Interviewer: The target is a putative antitoxin component of a toxin-antitoxin system from Rhodobacterales. Its sequence is: MLQPIPMTPAAPARPDLTPGESAAAARAVVNLFRLWGLDDAEARACLGGLPARTWARWKTGATGRIDRDLATRLSLFLGIHKALRGLFGTDSERVYGWMRRPNAAFGGRSALAMVTEGQMLDLYRLRHYLDAERAG

The starting minibinder, 89 residues long, is: SLKEILNDPKIEAKVIKEIIKVVKERKKKTKNKKIKEKLKIFIEDLKLAKKRIEREGKADIQYFADLSAEPDVEDYFELMEKIYKKLKK

This is the structural model for those sequences.
Amino acid sequence: MLQPIPMTPAAPARPDLTPGESAAAARAVVNLFRLWGLDDAEARACLGGLPARTWARWKTGATGRIDRDLATRLSLFLGIHKALRGLFGTDSERVYGWMRRPNAAFGGRSALAMVTEGQMLDLYRLRHYLDAERAG
Amino acid sequence: SLKEILNDPKIEAKVIKEIIKVVKERKKKTKNKKIKEKLKIFIEDLKLAKKRIEREGKADIQYFADLSAEPDVEDYFELMEKIYKKLKK
């Protein structure tokens, strides 16, 4: 039995990032994962198993070239953050803390536990879930 | 409200333009070298976000500017709301 892929009726187009945007996105995701409380192994898993040396370089601000899969993951994580800001506005504690809270929609797991498995499908599922919550 | 800003690319870009002015003035007054460097990066990211919004309307990627305003530098969305209220006068 095939499970449906998460429905994103207006799935974001693949990002076409300038070098400056790619660097900014990578720096931002480093900060986001720190604010979510991820350790290095969890952060690398979220990014599809990013090599440890690459992650270490990103933490220093040296991002280098970012391939299409990685750019897509960065865009999805920034989109998740955007959706959380839409829900909670200036309440930063809720914005960053929501990811760790158990959620019945995810079978009692947190959104963070779900995305640290490193599967792109789960990032789309989470983004879709949050977009539906914003719409009402 | 913040929802009004984030759902209208023209409003968002206009608010970001004013945020850039405020942050540039804060950077000039800041003596702490570490905070000054963080403010420089924040300004650069705000400019990139504004440019992206103007070019493409809505995109997820421009939210890097919020994350560039680390908690010890600036509360980005509180500043957005404050500036928007001023602009509506």

Where is the site?

Designer: It is mostly helical, spanning target residues from about Asp16 to Leu35 and Ser75 to Tyr96, along with Arg127 and Arg134. All structures and changes in binding here are computed, not measured.

Interviewer: With that binder as the baseline, what do the swaps D45W and D60P do?

Designer: Predicted affinity is far lower. In the baseline, Asp45 in helix 3 forms a salt bridge with target Arg27, and Asp60 in helix 4 pairs with target Lys82 and Arg127. The variant cannot be placed reliably, so blaming the lost charges is an inference.

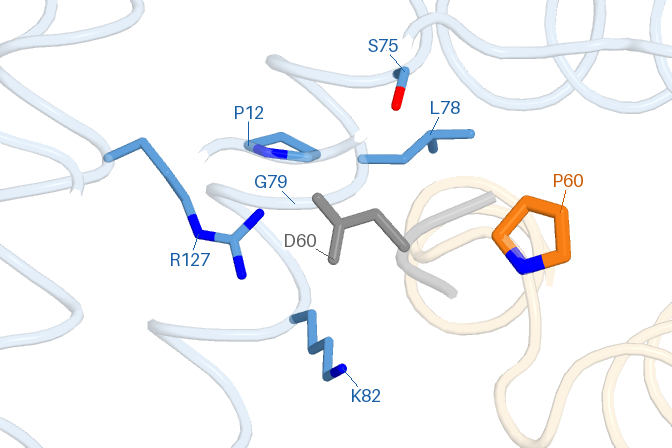
D60P overlaid on the earlier pose near target Lys82 and Arg127, with the old side chain gray, the new one orange and target residues blue. Dashes in these pictures mark polar contacts in a single prediction; the text counts only contacts that most of the models share.

Interviewer: What about N7Q with D45A?

Designer: That is predicted to impair binding. Position 7, in helix 1, grazes target Arg134 either way. Alanine gives up the bridge to target Arg27, the likelier cause, though binder Arg55 also loses its bridge to target Glu21.

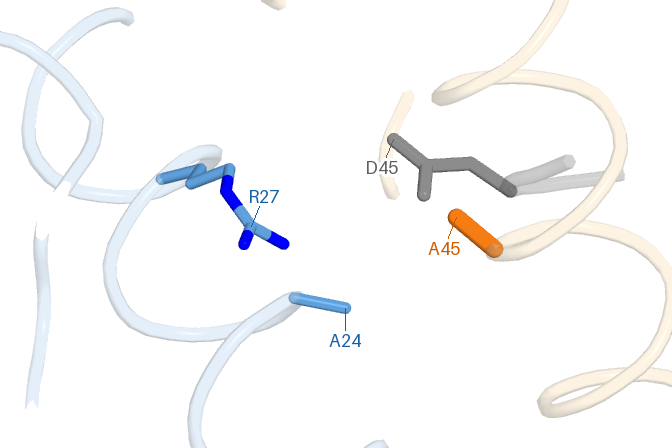
D45A beside target Ala24 and Arg27.

Interviewer: And I53L with F64L?

Designer: It comes out behind in the prediction. Position 53, in helix 3, has no lasting target contact. Phe64 in helix 4 covers target Ala24 and Ala25, whereas leucine keeps only Ala24. Binder contacts with target Glu21 also thin out, so neither swap can be singled out.

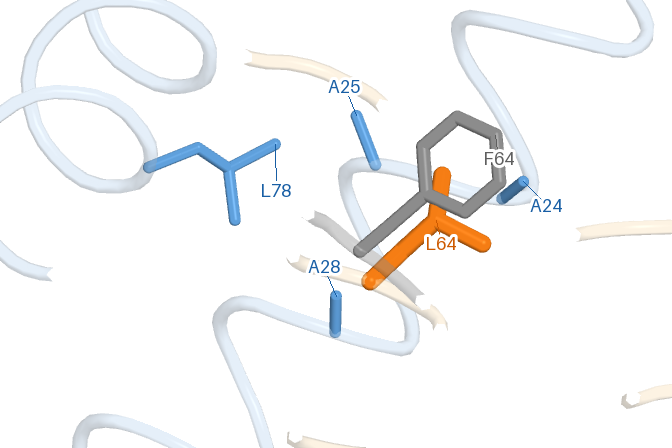
F64L near target Ala24, Ala25 and Ala28.

Interviewer: How do Q62N and E78K fare?

Designer: Predicted affinity is higher, and this becomes the baseline. Asn62 in helix 4 just reaches target Lys82, while position 78 in helix 5 rests against target Thr90 with either charge. Binder Asp66 even loses its bridge to target Arg85, so the contacts don't explain the gain.

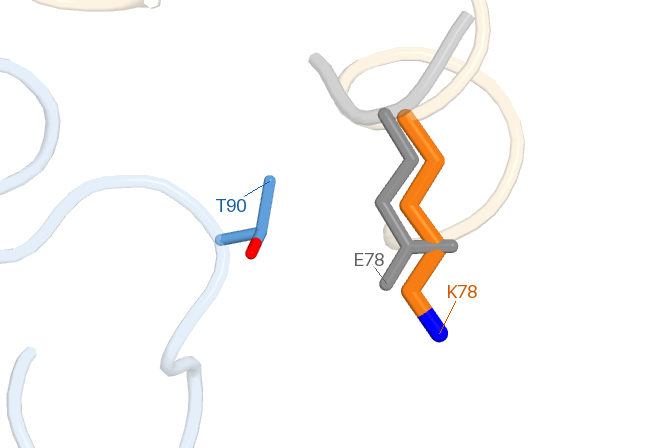
E78K next to target Thr90.

Interviewer: What happens with I41D and R52H?

Designer: That is expected to be a weaker binder. Both sit in helix 3. Ile41 leans on target Arg27, and aspartate loses that contact. Binder Arg52 hydrogen-bonds to the backbone of target Asp16 and pairs with Glu21. Histidine, shorter and mostly uncharged, still touches Glu21 but makes neither bond, which plausibly contributes.

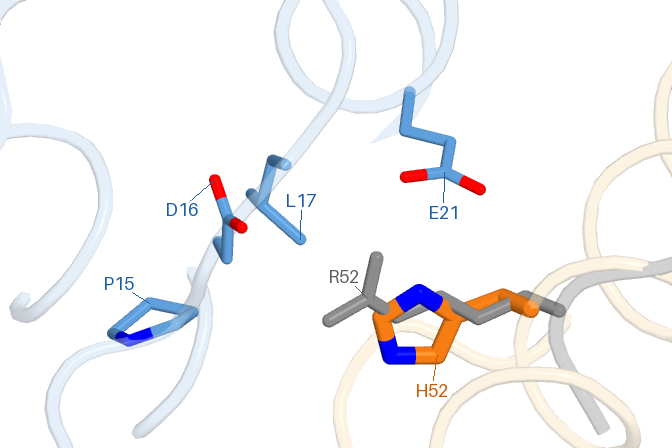
R52H with target Asp16 and Glu21.

Interviewer: And F64V together with L67F?

Designer: Predicted affinity is about the same, so the baseline stays. Leu67 in helix 4 nestles against target Ala28, Leu32 and His81, with a backbone hydrogen bond to Asn31. Phenylalanine holds none of these, and binder Val64 leaves target Ala24 and only brushes Ala28. The contacts don't show why this is tolerated.

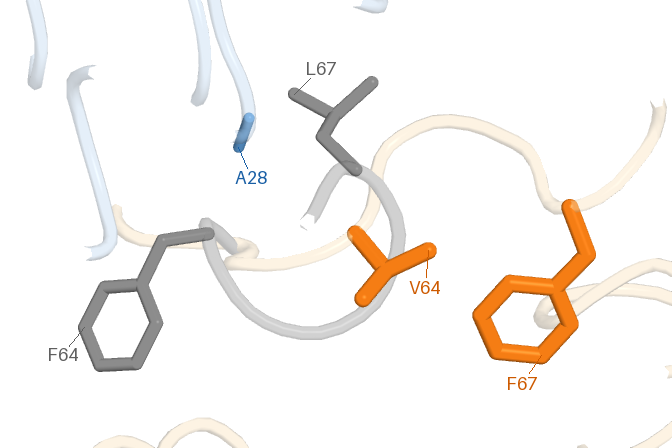
L67F and F64V near target Ala28, with the old binder overlaid on the new pose.

Interviewer: What do R55G and V73I do?

Designer: They are predicted to impair binding. Ile73 in helix 5 gains a hydrophobic contact with target Leu35, but binder Arg55's bridge to target Glu21 disappears. That loss, or glycine loosening helix 3, may outweigh the new packing.

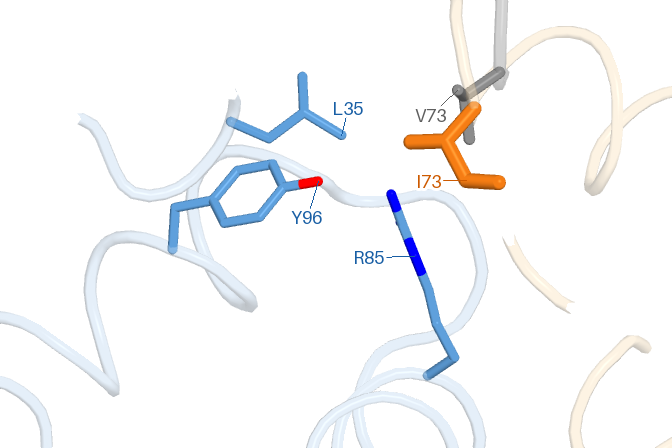
V73I among target Leu35, Arg85 and Tyr96.

Interviewer: How about K3E with K78R?

Designer: The prediction is level, and neither is kept. Glu3 in helix 1 drops lysine's faint contacts with target Gly86 and Arg134. Binder Arg78 lies against target Thr90 as lysine does, suggesting either long, positive side chain serves.

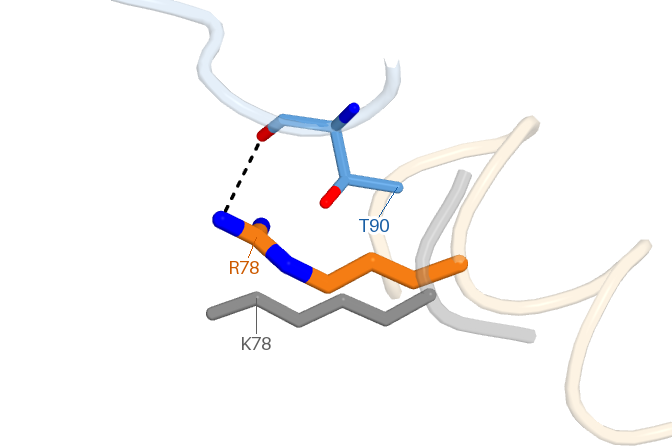
K78R beside target Thr90.

Interviewer: And L2F with D45Y?

Designer: This design comes out far behind in the prediction. Phe2 in helix 1 keeps leucine's contact with target Gly89 and adds Thr90. Binder Tyr45 lies against target Ala24 and Arg27 but cannot form the salt bridge, and binder Leu48 comes off target Gly20. Packing seems a poor substitute for that charge pair, though L2F may share the blame.

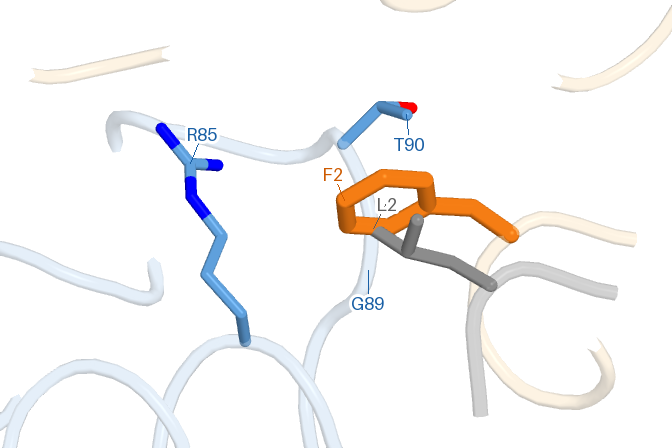
L2F near target Arg85, Gly89 and Thr90.

Interviewer: What comes of D66V and F77Y?

Designer: They are predicted to improve binding, and both join the baseline. Tyr77 in helix 5 keeps the ring against target Arg85, and its hydroxyl allows a hydrogen bond to His81. Val66 in helix 4 gives up only a glancing contact with that histidine. Binder Leu2 and Glu81 also gain contacts with target Arg85 and Thr90, respectively. The hydrogen bond is an attractive explanation, but the swaps arrive together.

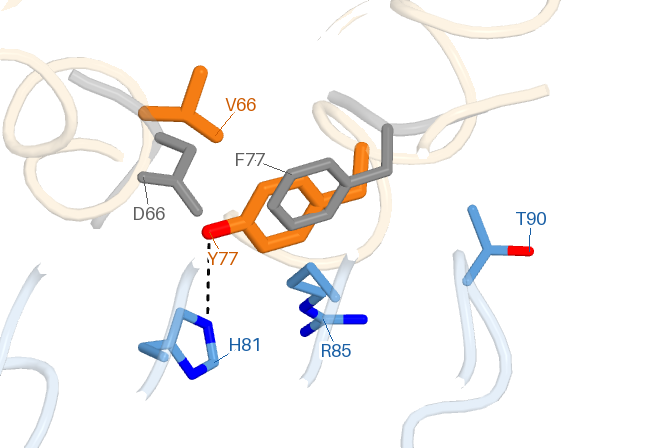
F77Y and D66V with target His81, Arg85 and Thr90.

Interviewer: What about K58Y and I61P?

Designer: Predicted affinity is lower. Loop position 58 makes no steady contact either way. Ile61 in helix 4 sits against target Leu17 and Ser75, and proline loses both. The binder shifts, and its Tyr63 leaves target His81 and Lys82, so the cost may lie in that rearrangement.

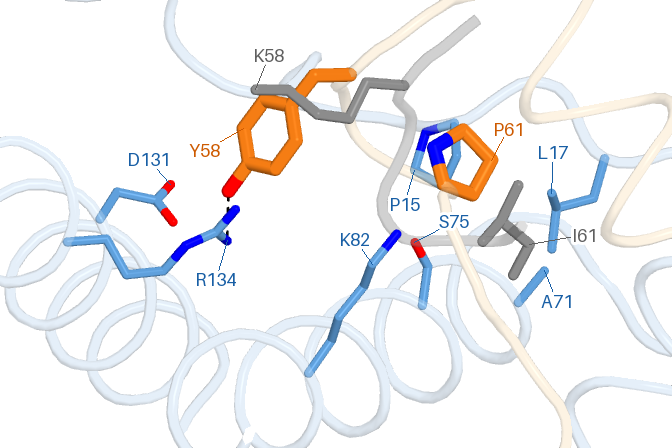
I61P and K58Y with target Leu17, Ser75 and Lys82.

Interviewer: And I61P paired with A69P?

Designer: Predicted binding is essentially unchanged, and the baseline stays. The pose shifts, with Pro61 skimming target Leu78, Gly79, Lys82 and Arg127, and loop residue Pro69 newly grazing target Asn31 and Arg34. Binder Asp60 loses its bridge to target Arg127 but gains a backbone hydrogen bond to Lys82. Proline's effect at 61 apparently depends on its company.

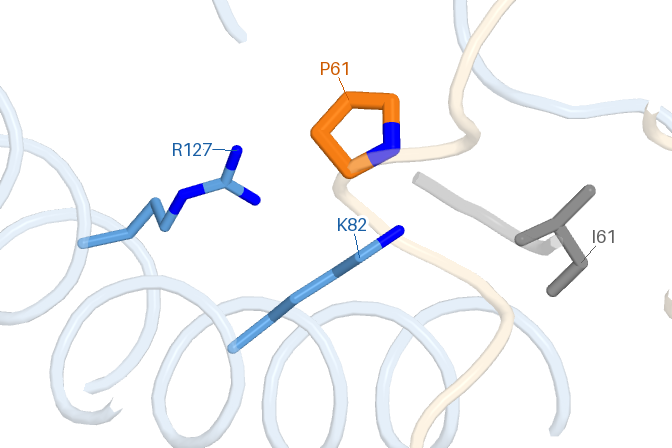
I61P near target Lys82 and Arg127, with the old binder overlaid on the new pose.

Interviewer: How does D45P with F64I do?

Designer: It is expected to be a much weaker binder. Pro45 loses the bridge to target Arg27 and may distort helix 3. In a shifted pose, binder position 64 moves from target Ala24 and Ala25 to Ala28 and His81. Designs replacing Asp45 with tryptophan, alanine, tyrosine or proline all fall behind, though each carries a second swap.

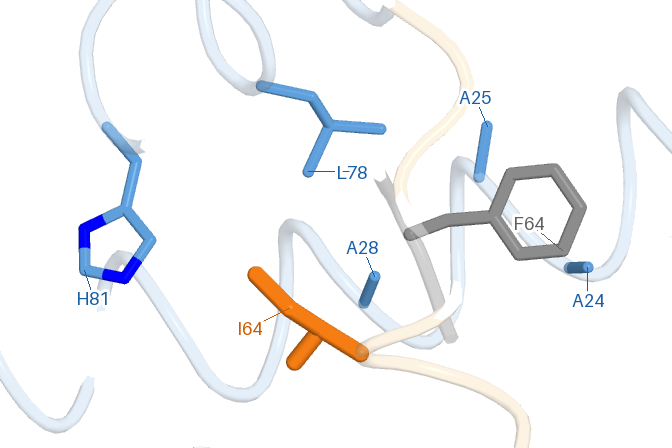
F64I among target Ala24, Ala25, Ala28 and His81.

Interviewer: What do I61A and Y63A do?

Designer: They leave predicted affinity about where it is, and aren't carried forward. Ala61 only brushes isoleucine's partners, target Leu17 and Ser75. Binder Ala63 keeps target Lys82 and trades His81 for Leu78. Bulk seems dispensable at these helix 4 positions.

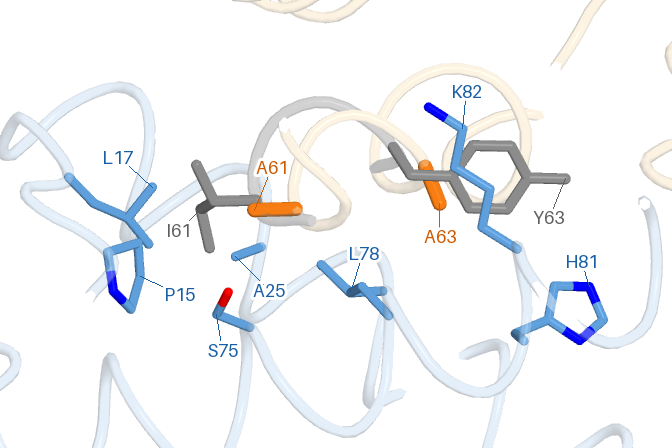
I61A and Y63A with target Leu17, Ser75, Leu78, His81 and Lys82.

Interviewer: And L2M with L6I?

Designer: It ties in the prediction, so the baseline holds. Met2 keeps leucine's contacts with target Arg85 and Gly89. Ile6, also in helix 1, retains target Lys82 but loses Arg85, and the pose shifts without evident cost.

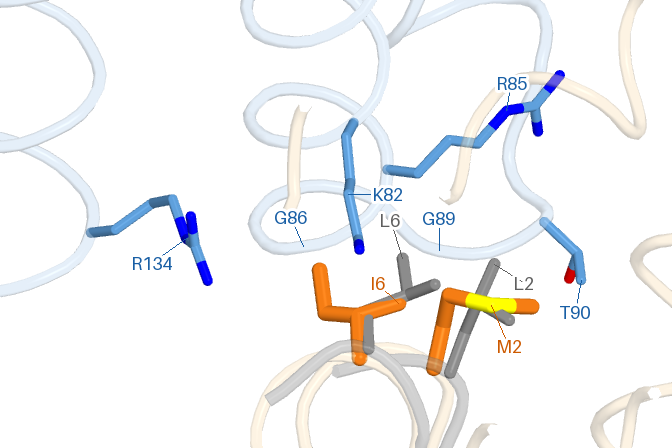
L6I and L2M near target Lys82, Arg85 and Gly89.

Interviewer: What about K3N and E70T?

Designer: No real change in binding is predicted, and neither is adopted. Asn3 stays against target Gly86 and adds a hydrogen bond to Arg134, while Thr70, in a binder loop, gives up glutamate's salt bridge with target Arg34. The two may cancel.

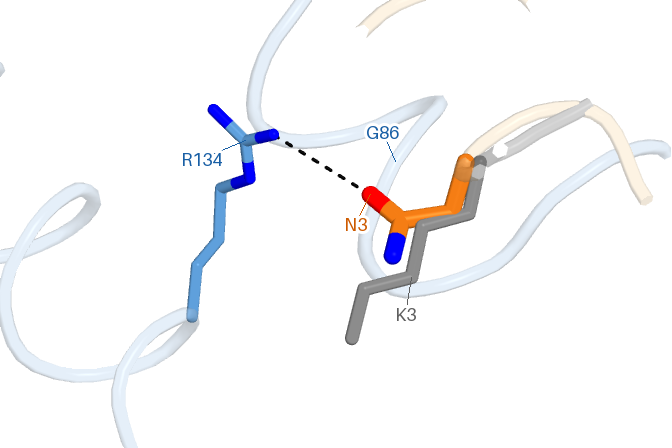
K3N beside target Gly86 and Arg134.

Interviewer: And L2M with A59S?

Designer: Predicted affinity is much the same. Methionine, flexible and hydrophobic, again matches leucine against target Arg85 and Gly89. At binder loop position 59, a faint contact with target Lys82 becomes a backbone hydrogen bond, with no apparent benefit.

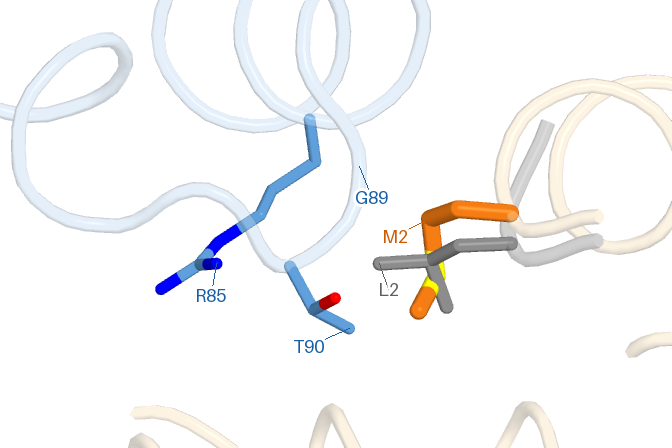
L2M near target Arg85, Gly89 and Thr90.

Interviewer: Which design is best overall?

Designer: The baseline carrying Q62N, D66V, F77Y and E78K, whose predicted affinity is far higher than the starting binder's. Its sequence is: SLKEILNDPKIEAKVIKEIIKVVKERKKKTKNKKIKEKLKIFIEDLKLAKKRIEREGKADINYFAVLSAEPDVEDYYKLMEKIYKKLKK

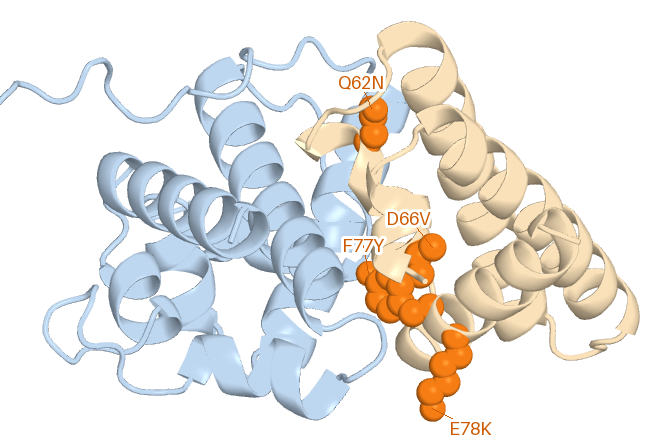
The final complex, with the target pale blue, the binder pale orange and side chains that differ from the start as orange spheres.

Interviewer: So what does this target want from a binder?

Designer: The predictions most consistently favor complementary charges along binder helix 3: aspartate at 45 for target Arg27, and arginine at 52 for target Glu21 and the Asp16 backbone. They also favor keeping binder Ile41 and Arg55. In helix 5, they favor tyrosine at 77 against target His81 and Arg85, accompanied by Val66, and lysine or arginine at 78 against target Thr90, accompanied by Asn62. Since the swaps come in pairs, individual credit remains an inference.

Hydrophobic packing looks more forgiving. Leucine or methionine at binder position 2 suits target Arg85 and Gly89. Binder Ile61, Tyr63, Phe64 and Leu67 line the modelled interface, yet each is replaceable in some combination. What the predictions disfavor is stripping helix 3 of those charges, whether for an aromatic ring, a small side chain or a proline.